The site on arsenate reductase (glutaredoxin), a bacterial enzyme, poses a mixed chemical problem. Arginines and glutamates lie among prolines and small polar residues, spread over helices and loops. An antibody Fv has to cover this surface while making up for the water it strips from charges of both signs.

Target: MSDDTCLYFNPACSNCRGARDLLDERGVPVRIVEYLDERPGREELERLMGMLGIQDPREMMRSKEPQYAELGLATAGRDALLDAIVAHPILLQRPILVRGGRAIIARPPERLLELLAEDPAG

Starting Fv: VH: EVQLVESGAEVKKPGSSVKVSCKASGDTSEYPMYSWVRQAPGQGLEWMGGIIPKLGLANYAQKFQGRVTITADESTSTAYMELSSLRSEDTAVYYCARDELRESPDTGSYYVMDVWGQGTTVTVSS VL: QSALTQPASVSGSLGQSVTISCTGSSSDIGDDGYVSWYQQHPGKAPNLMIYDDNRASGVSNRFSGSKSGNTASLTISGLQAEDEADYYCSSFNPKRIHVFGGGTKLTVL

Co-folded model of the target and the binder:
């Protein structure tokens, strides 16, 4: 099992708490990334896109946040979208589980099992 | 439109098992859950457990752990609930329900039992 | 394990309003739980009425749900004869399981 498992986490988000609890129940060690405080930079966000297998940053964004509309992100280019997440980390969708060079947005939290599929948990 | 059709009524002896099926049609949800809820005569609703077939994940109410097994067959769009070691107090109507995933703004996602089967009467008598 | 507490019965006259309460723990109802309401007529399957603070598709705007602290409430205004039924609250809680209340029989006078 890789020790580089991490969970992008907001403690106010019930999906995030659900994902953490499910990982704990399964005995999966995880590093918690409180991304609102740790504020992922541009390189980290591009790595997330690669691990998620997405081309459009909107696929990892929260379109209902006020900043999304205020900054016109529905029609923005890729660089502007990533810069917006850097400036406003609340725009990042959560939770995101990263494991073994792959990532998944765990909404619902149970989706994280798709990254744990090789683990024959009893 | 989602429709759920359950298997027919069953009469069982104490100590035996029952397996009720729930065939879903028209469900286009990506991660539906299928719940089982029972209701004894004159009593309230009891959630027994549910399964997310795409993930192979079943959760159970503590009261039923050890006696209930919930499974699904995606190829036939059918969920199953098996209750073992039956007693007379297991006489009830057993409903299946489709849980649709809802998202709450800024908080998270949750399941809601928005479509219900017609119910399967299971009678346990000697 | 946590039970949601509902009154066993409530009554109201035609055209009036009634409110059915559902009380539980902070994890089942407070900030961490998602409450739904179901209507059940005799001999019928339950029918979803309210989820969180939303009405289910096709449900009259006479039905509304709200939550304050550890108590959720279903309010039915303009009572009609067909509203006479059993009403159940449920919570989808942080363990990601459902928990039902004991049910409330509504009598329309």
């Amino acid at each position: 099992m890789s020790d580089d498992t991490c969970l992008y986490f907001n403690p106010a988000c019930s999906n995030c708490r659900g994902a953490r609890d499910l990982l704990d129940e399964r005995g999966v060690p995880v590093r918690i990334v409180e991304y609102l405080d740790e504020r992922p930079g541009r390189e980290e966000l591009e790595r997330l896109m690669g691990m998620l297998g997405i081309q459009d940053p909107r696929e990892m964004m929260r379109s209902k946040e006020p900043q999304y509309a205020e900054l016109g992100l529905a029609t923005a280019g890729r660089d502007a979208l990533l810069d917006a997440i850097v400036a406003h980390p609340i725009l990042l969708q959560r939770p995101i589980l990263v494991r073994g060079g792959r990532a998944i947005i765990a909404r619902p939290p149970e989706r994280l099992l798709e990254l744990l599929a090789e683990d024959p948990a009893g | 439109e989602v429709q759920l059709v359950e298997s027919g009524a069953e009469v069982k002896k104490p100590g035996s098992s029952v397996k009720v099926s729930c065939k879903a049609s028209g469900d286009t949800s990506e991660y539906p859950m299928y719940s089982w809820v029972r209701q004894a005569p004159g009593q309230g609703l009891e959630w027994m457990g549910g399964i997310i077939p795409k993930l192979g994940l079943a959760n159970y109410a503590q009261k039923f752990q050890g006696r209930v097994t919930i499974t699904a067959d995606e190829s036939t769009s059918t969920a199953y609930m098996e209750l073992s070691s039956l007693r007379s107090e297991d006489t009830a109507v057993y409903y299946c329900a489709r849980d649709e995933l809802r998202e709450s703004p800024d908080t998270g996602s949750y399941y809601v039992m928005d479509v219900w089967g017609q119910g399967t009467t299971v009678t346990v008598s000697s | 394990q946590s039970a949601l507490t509902q009154p066993a019965s409530v009554s109201g006259s035609l055209g009036q309003s009634v409110t059915i309460s559902c009380t539980g723990s902070s994890s089942d109802i407070g900030d961490d739980g998602y409450v739904s309401w179901y209507q059940q007529h005799p001999g019928k399957a339950p029918n979803l009425m309210i989820y969180d603070d939303n009405r289910a598709s096709g449900v009259s705007n006479r039905f509304s749900g709200s939550k304050s602290g550890n108590t959720a409430s279903l309010t039915i205004s303009g009572l009609q004869a067909e509203d006479e039924a059993d009403y159940y609250c449920s919570s989808f809680n942080p363990k990601r399981i459902h928990v039902f209340g004991g049910g409330t029989k509504l009598t329309v006078l």

All structures and outcomes here are computed predictions, and none comes from an experiment. Binder residues are marked heavy or light, all others belong to the target, and numbering runs sequentially along each chain. The reference is the best design so far, initially the starting Fv.

## Candidate 1: heavy D106Y

Q: Heavy Asp106, in CDR-H3, has no lasting contact with the target. Is the D106Y variant likely to gain or lose affinity?

A: Likely neither; predicted affinity holds. The tyrosine hydrogen-bonds to Arg94 through its backbone, so the ring itself seems to add little. The edit is not kept.

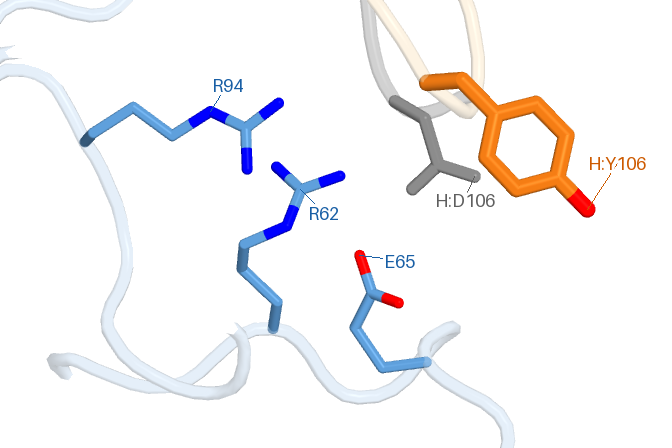
Heavy D106Y with target Arg62, Glu65 and Arg94, showing the old side chain in gray, the new one in orange and target residues in blue. Dashes in these pictures mark polar contacts in a single prediction; the text goes by what most predictions agree on, which may be fewer bonds.

## Candidate 2: light R96G

Q: Light Arg96, in CDR-L3, rests against Pro109 and Glu110 and forms a salt bridge with the latter. Would the R96G variant bind better or worse than the reference?

A: Far worse, by prediction, and the reference stands. No reliable bound arrangement emerges. Glycine offers neither charge nor a side chain to pack, so the edit probably removes an anchor.

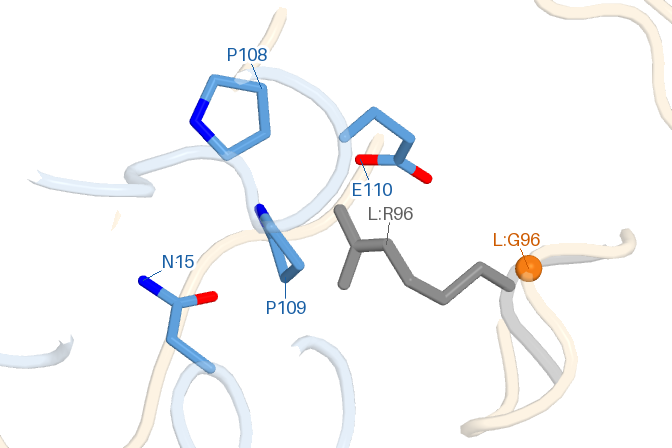
Light R96G, overlaid on the reference pose, with target Asn15, Pro108, Pro109 and Glu110.

## Candidate 3: heavy Y31K

Q: Heavy Tyr31, in CDR-H1, lies against Pro108 and Arg111 and hydrogen-bonds to Arg111 and Glu114. Relative to the reference, is the Y31K variant a tighter or a looser binder?

A: It is predicted to be much looser, and is set aside. The variant cannot be placed on the target with confidence. Lysine could in principle pair with Glu114, but losing the ring and adding positive charge near Arg111 probably cost more.

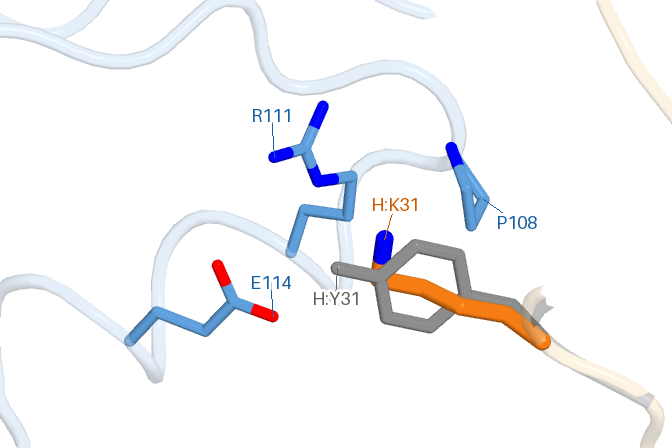
Heavy Y31K, overlaid on the reference pose, with target Pro108, Arg111 and Glu114.

## Candidate 4: heavy T107G

Q: Heavy Thr107, in CDR-H3, makes a backbone hydrogen bond to Ser14. Does the T107G variant retain, exceed or fall short of the binding of the reference?

A: Its computed binding exceeds it. The backbone now bonds to target Arg107 instead. Glycine allows backbone angles that branched threonine resists, which may let the loop settle more comfortably. T107G is carried forward.

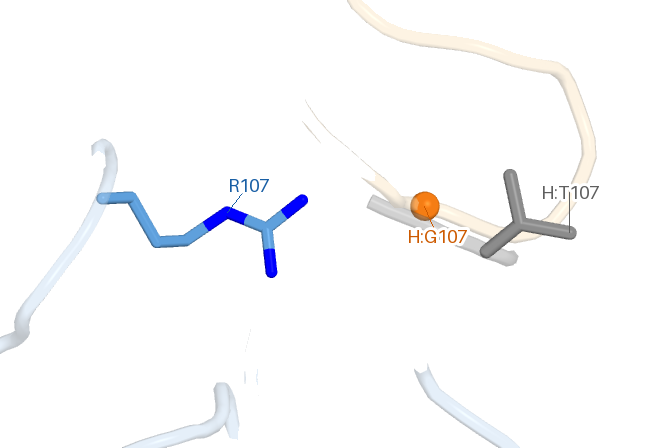
Heavy T107G with target Arg107.

## Candidate 5: heavy S109L

Q: Heavy Ser109, in CDR-H3, hydrogen-bonds to Asn15 through its backbone and its side chain. Would the S109L variant bind more weakly than the reference, or more strongly?

A: More strongly, the prediction says. Leucine keeps the backbone bond and nestles against Asn15, Arg107 and Pro108. Covering this patch, with its nonpolar proline ring, seems worth more than the hydroxyl's bond. S109L joins T107G in the reference.

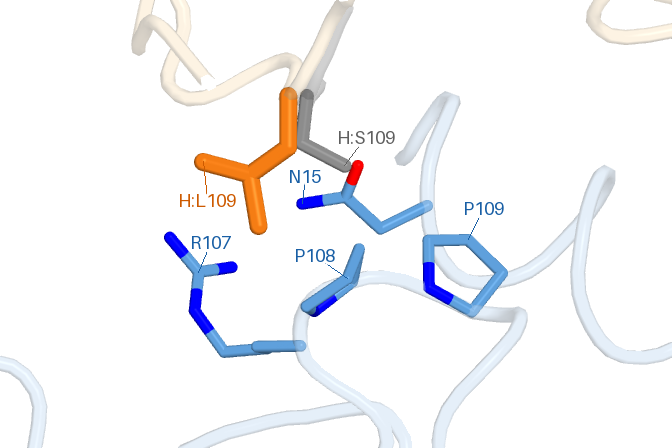
Heavy S109L with target Asn15, Arg107, Pro108 and Pro109.

## Candidate 6: light R96M

Q: Light Arg96 still lies along Pro109 and Glu110, pairing with the glutamate's charge. Is the R96M variant likely to gain or lose affinity?

A: It is expected to lose a great deal, and is dropped. Methionine touches Glu110 but cannot form the salt bridge. Heavy Ile52 also leaves Glu110, and heavy Gly107 and Leu109 lose backbone bonds they make to Asn15 in the reference. A new salt bridge from heavy Glu103 to Arg62 does not compensate. Length without charge appears insufficient.

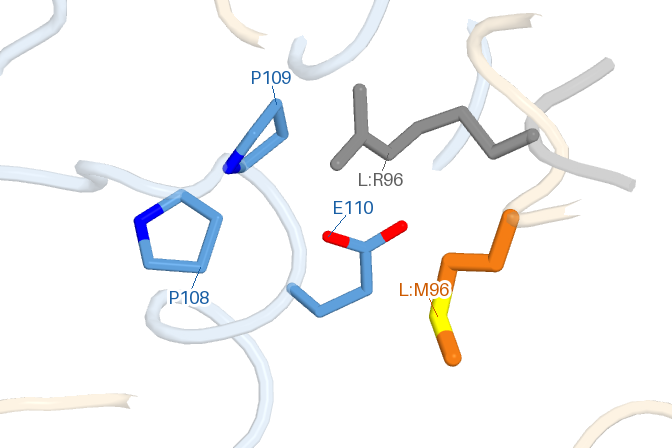
Light R96M with target Pro108, Pro109 and Glu110.

## Candidate 7: light D32E

Q: Light Asp32, in CDR-L1, forms a salt bridge with Arg17. Would the D32E variant bind better or worse than the reference?

A: Neither; modelled binding is about the same. Glutamate makes the same bridge, suggesting that this pairing tolerates an extra methylene. The reference keeps aspartate.

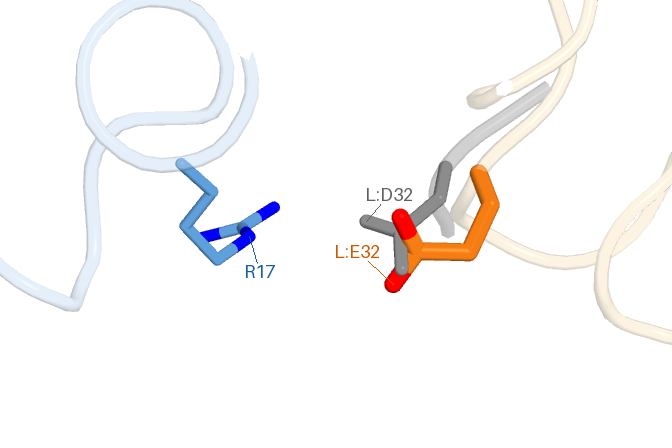
Light D32E with target Arg17.

## Candidate 8: heavy Y31S

Q: In the current reference, heavy Tyr31 presses against Arg111 and Glu114 and hydrogen-bonds to them. Is the Y31S variant a tighter or a looser binder?

A: Looser, as modelled, so tyrosine stays. Serine finds no stable partner, and heavy Leu55 loses contact with Arg111. A hydroxyl this close to the backbone probably cannot reach the tyrosine's partners.

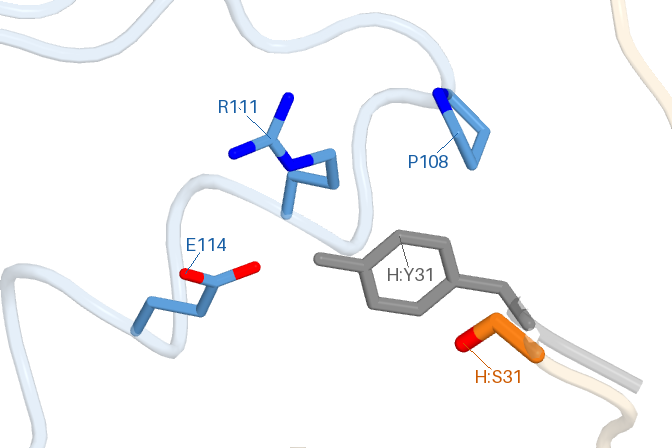
Heavy Y31S with target Pro108, Arg111 and Glu114.

## Candidate 9: heavy Y111E

Q: Heavy Tyr111, in CDR-H3, only grazes Pro108 and Glu110. Does the Y111E variant retain, exceed or fall short of the binding of the reference?

A: It is predicted to fall far short, and is discarded. No dependable pose is found, and the tyrosine's faint contacts do not explain so large a loss. The new carboxylate may repel Glu110, or the ring may support the shape of its own loop.

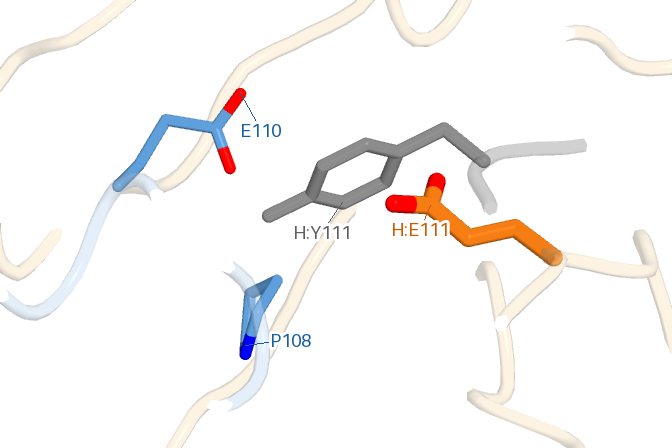
Heavy Y111E with target Pro108 and Glu110.

## Candidate 10: heavy Y31Q

Q: Glutamine replaces heavy Tyr31, which meets Arg111 and Glu114 through packing and hydrogen bonds. Would the Y31Q variant bind more weakly than the reference, or more strongly?

A: Much weaker binding is expected, leaving the reference unchanged. Glutamine merely brushes Pro108, Arg111 and Glu114, so a flexible amide seems a poor substitute for a rigid phenol. The contacts do not show why it fares worse than serine.

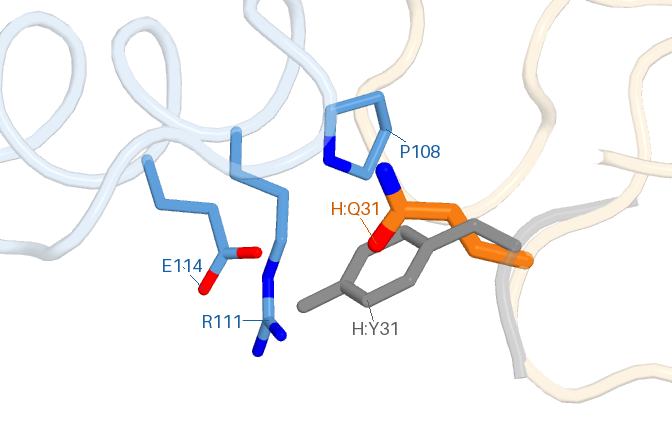
Heavy Y31Q with target Pro108, Arg111 and Glu114.

## Candidate 11: heavy Y31D

Q: An acid takes the place of heavy Tyr31, beside its partners Arg111 and Glu114. Is the Y31D variant likely to gain or lose affinity?

A: It is predicted to lose affinity, and is not kept. Aspartate does form a salt bridge with Arg111. However, heavy Lys54 now sits near that arginine's like charge, heavy Leu55 slips off Arg111, and heavy Leu57 leaves Glu110. The bridge apparently cannot repay these changes and the missing tyrosine.

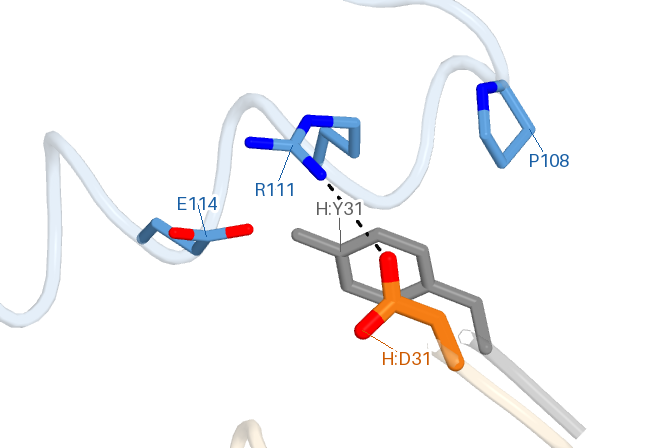
Heavy Y31D with target Pro108, Arg111 and Glu114.

## Candidate 12: heavy Y31W

Q: Heavy Tyr31, packed and hydrogen-bonded against Arg111 and Glu114, gives way to a larger aromatic. Would the Y31W variant bind better or worse than the reference?

A: Worse, as computed, so the reference holds. Tryptophan lies against Pro108 and Arg111 but lacks the hydrogen bonds. Together with the other edits here, this suggests that the position needs ring packing and well-placed hydrogen bonding at once.

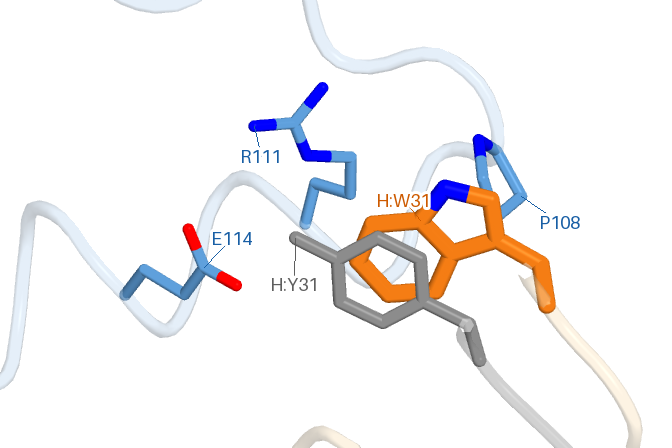
Heavy Y31W with target Pro108, Arg111 and Glu114.

## Candidate 13: light R96G

Q: Light Arg96, which contacts Pro109 and bridges to Glu110, again becomes glycine, now alongside heavy T107G and S109L. Relative to the reference, is this R96G variant a tighter or a looser binder?

A: Far looser, by prediction, and it is set aside. Again no trustworthy complex emerges. The improved CDR-H3 seems unable to stand in for the arginine.

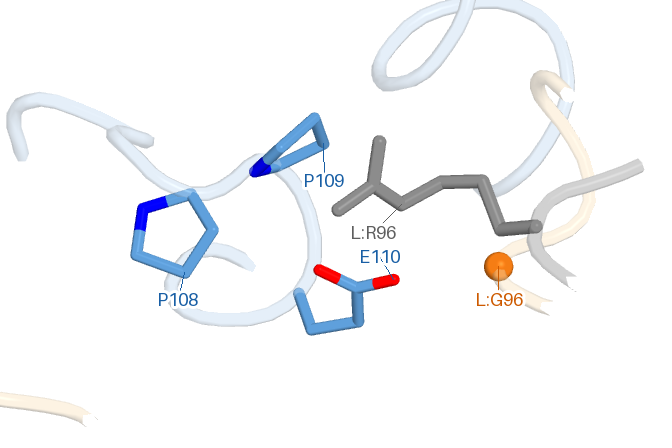
Light R96G with target Pro108, Pro109 and Glu110.

## Candidate 14: heavy G108D

Q: Heavy Gly108, in CDR-H3, makes only glancing contact with Ser14 and Asn15. Does the G108D variant retain, exceed or fall short of the binding of the reference?

A: Its modelled binding exceeds it, and G108D enters the reference. Aspartate hydrogen-bonds to the backbone and side chain of Ser14, leans on Asn15 and forms a salt bridge with Arg94. Heavy Asp106 gains a backbone bond to Arg62, while Asn15 loses its bond to the heavy Gly107 backbone and its packing with heavy Leu109. A carboxylate among hydrogen-bond donors and next to a positive charge plausibly outweighs those losses.

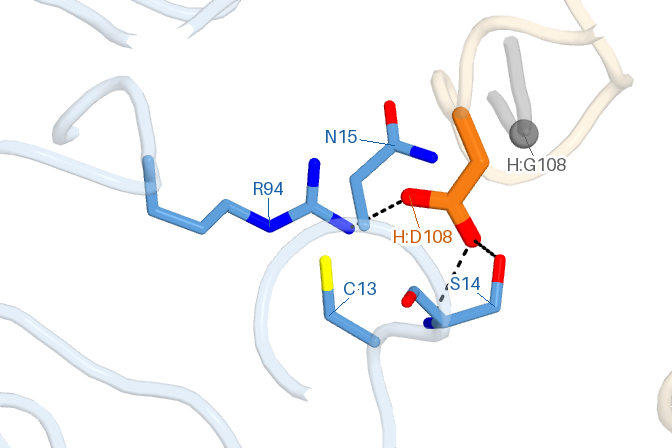
Heavy G108D with target Cys13, Ser14, Asn15 and Arg94.

## Candidate 15: light R96Q

Q: Light Arg96 keeps its packing against Pro109 and Glu110 and its salt bridge to Glu110. Would the R96Q variant bind more weakly than the reference, or more strongly?

A: Far more weakly, according to the prediction, so arginine stays. Glutamine holds no persistent contact, heavy Asp108 comes away from Asn15, and light Tyr34 loses its hydrogen bond to Ser14. As with glycine and methionine, the missing positive charge is the likely cause.

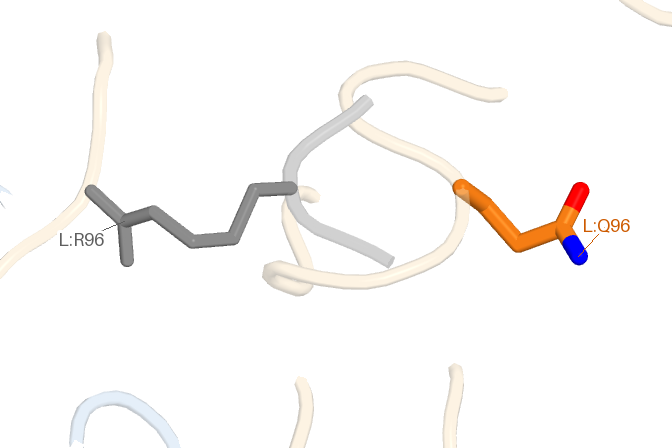
Light R96Q, with the reference binder overlaid on the variant's pose.

## What this target wants

The best design is candidate 14, which carries heavy T107G, G108D and S109L. It is predicted to bind far better than the starting Fv, with a confidently modelled interface.

Final Fv: VH: EVQLVESGAEVKKPGSSVKVSCKASGDTSEYPMYSWVRQAPGQGLEWMGGIIPKLGLANYAQKFQGRVTITADESTSTAYMELSSLRSEDTAVYYCARDELRESPDGDLYYVMDVWGQGTTVTVSS VL: QSALTQPASVSGSLGQSVTISCTGSSSDIGDDGYVSWYQQHPGKAPNLMIYDDNRASGVSNRFSGSKSGNTASLTISGLQAEDEADYYCSSFNPKRIHVFGGGTKLTVL

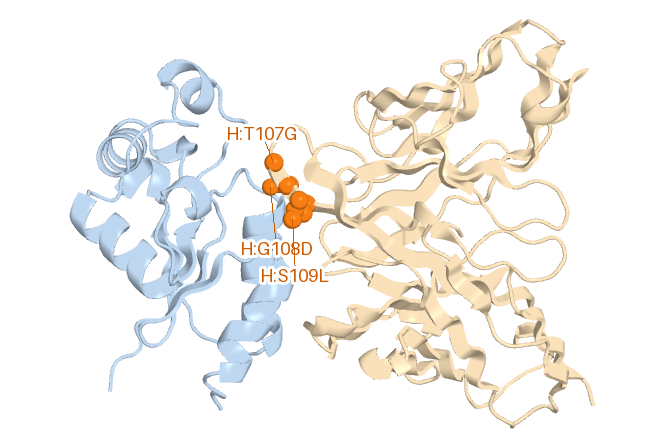
The final complex, with the target in pale blue, the binder in pale orange and side chains that differ from the start as orange spheres.

The predictions favor a binder anchored on the target stretch from Pro108 to Glu114. Light Arg96 supplies a long, positive side chain for Glu110, and heavy Tyr31 supplies a ring and hydrogen bonding for Arg111 and Glu114. Heavy Ile52, Leu55, Leu57 and Leu101 add nonpolar packing along this stretch, though no candidate tests them.

In CDR-H3, they favor glycine at heavy 107, a short acid at heavy 108 facing Ser14 and Arg94, and leucine at heavy 109 against Arg107 and Pro108. Either acid serves at light 32 opposite Arg17, and heavy Glu103, also untested, pairs with Lys64 and Arg107.

They disfavor a neutral residue at light 96, every replacement tried for heavy Tyr31, and glutamate in place of heavy Tyr111. A residue with little target contact is therefore not always free to change, and a new salt bridge has to be weighed against what it displaces.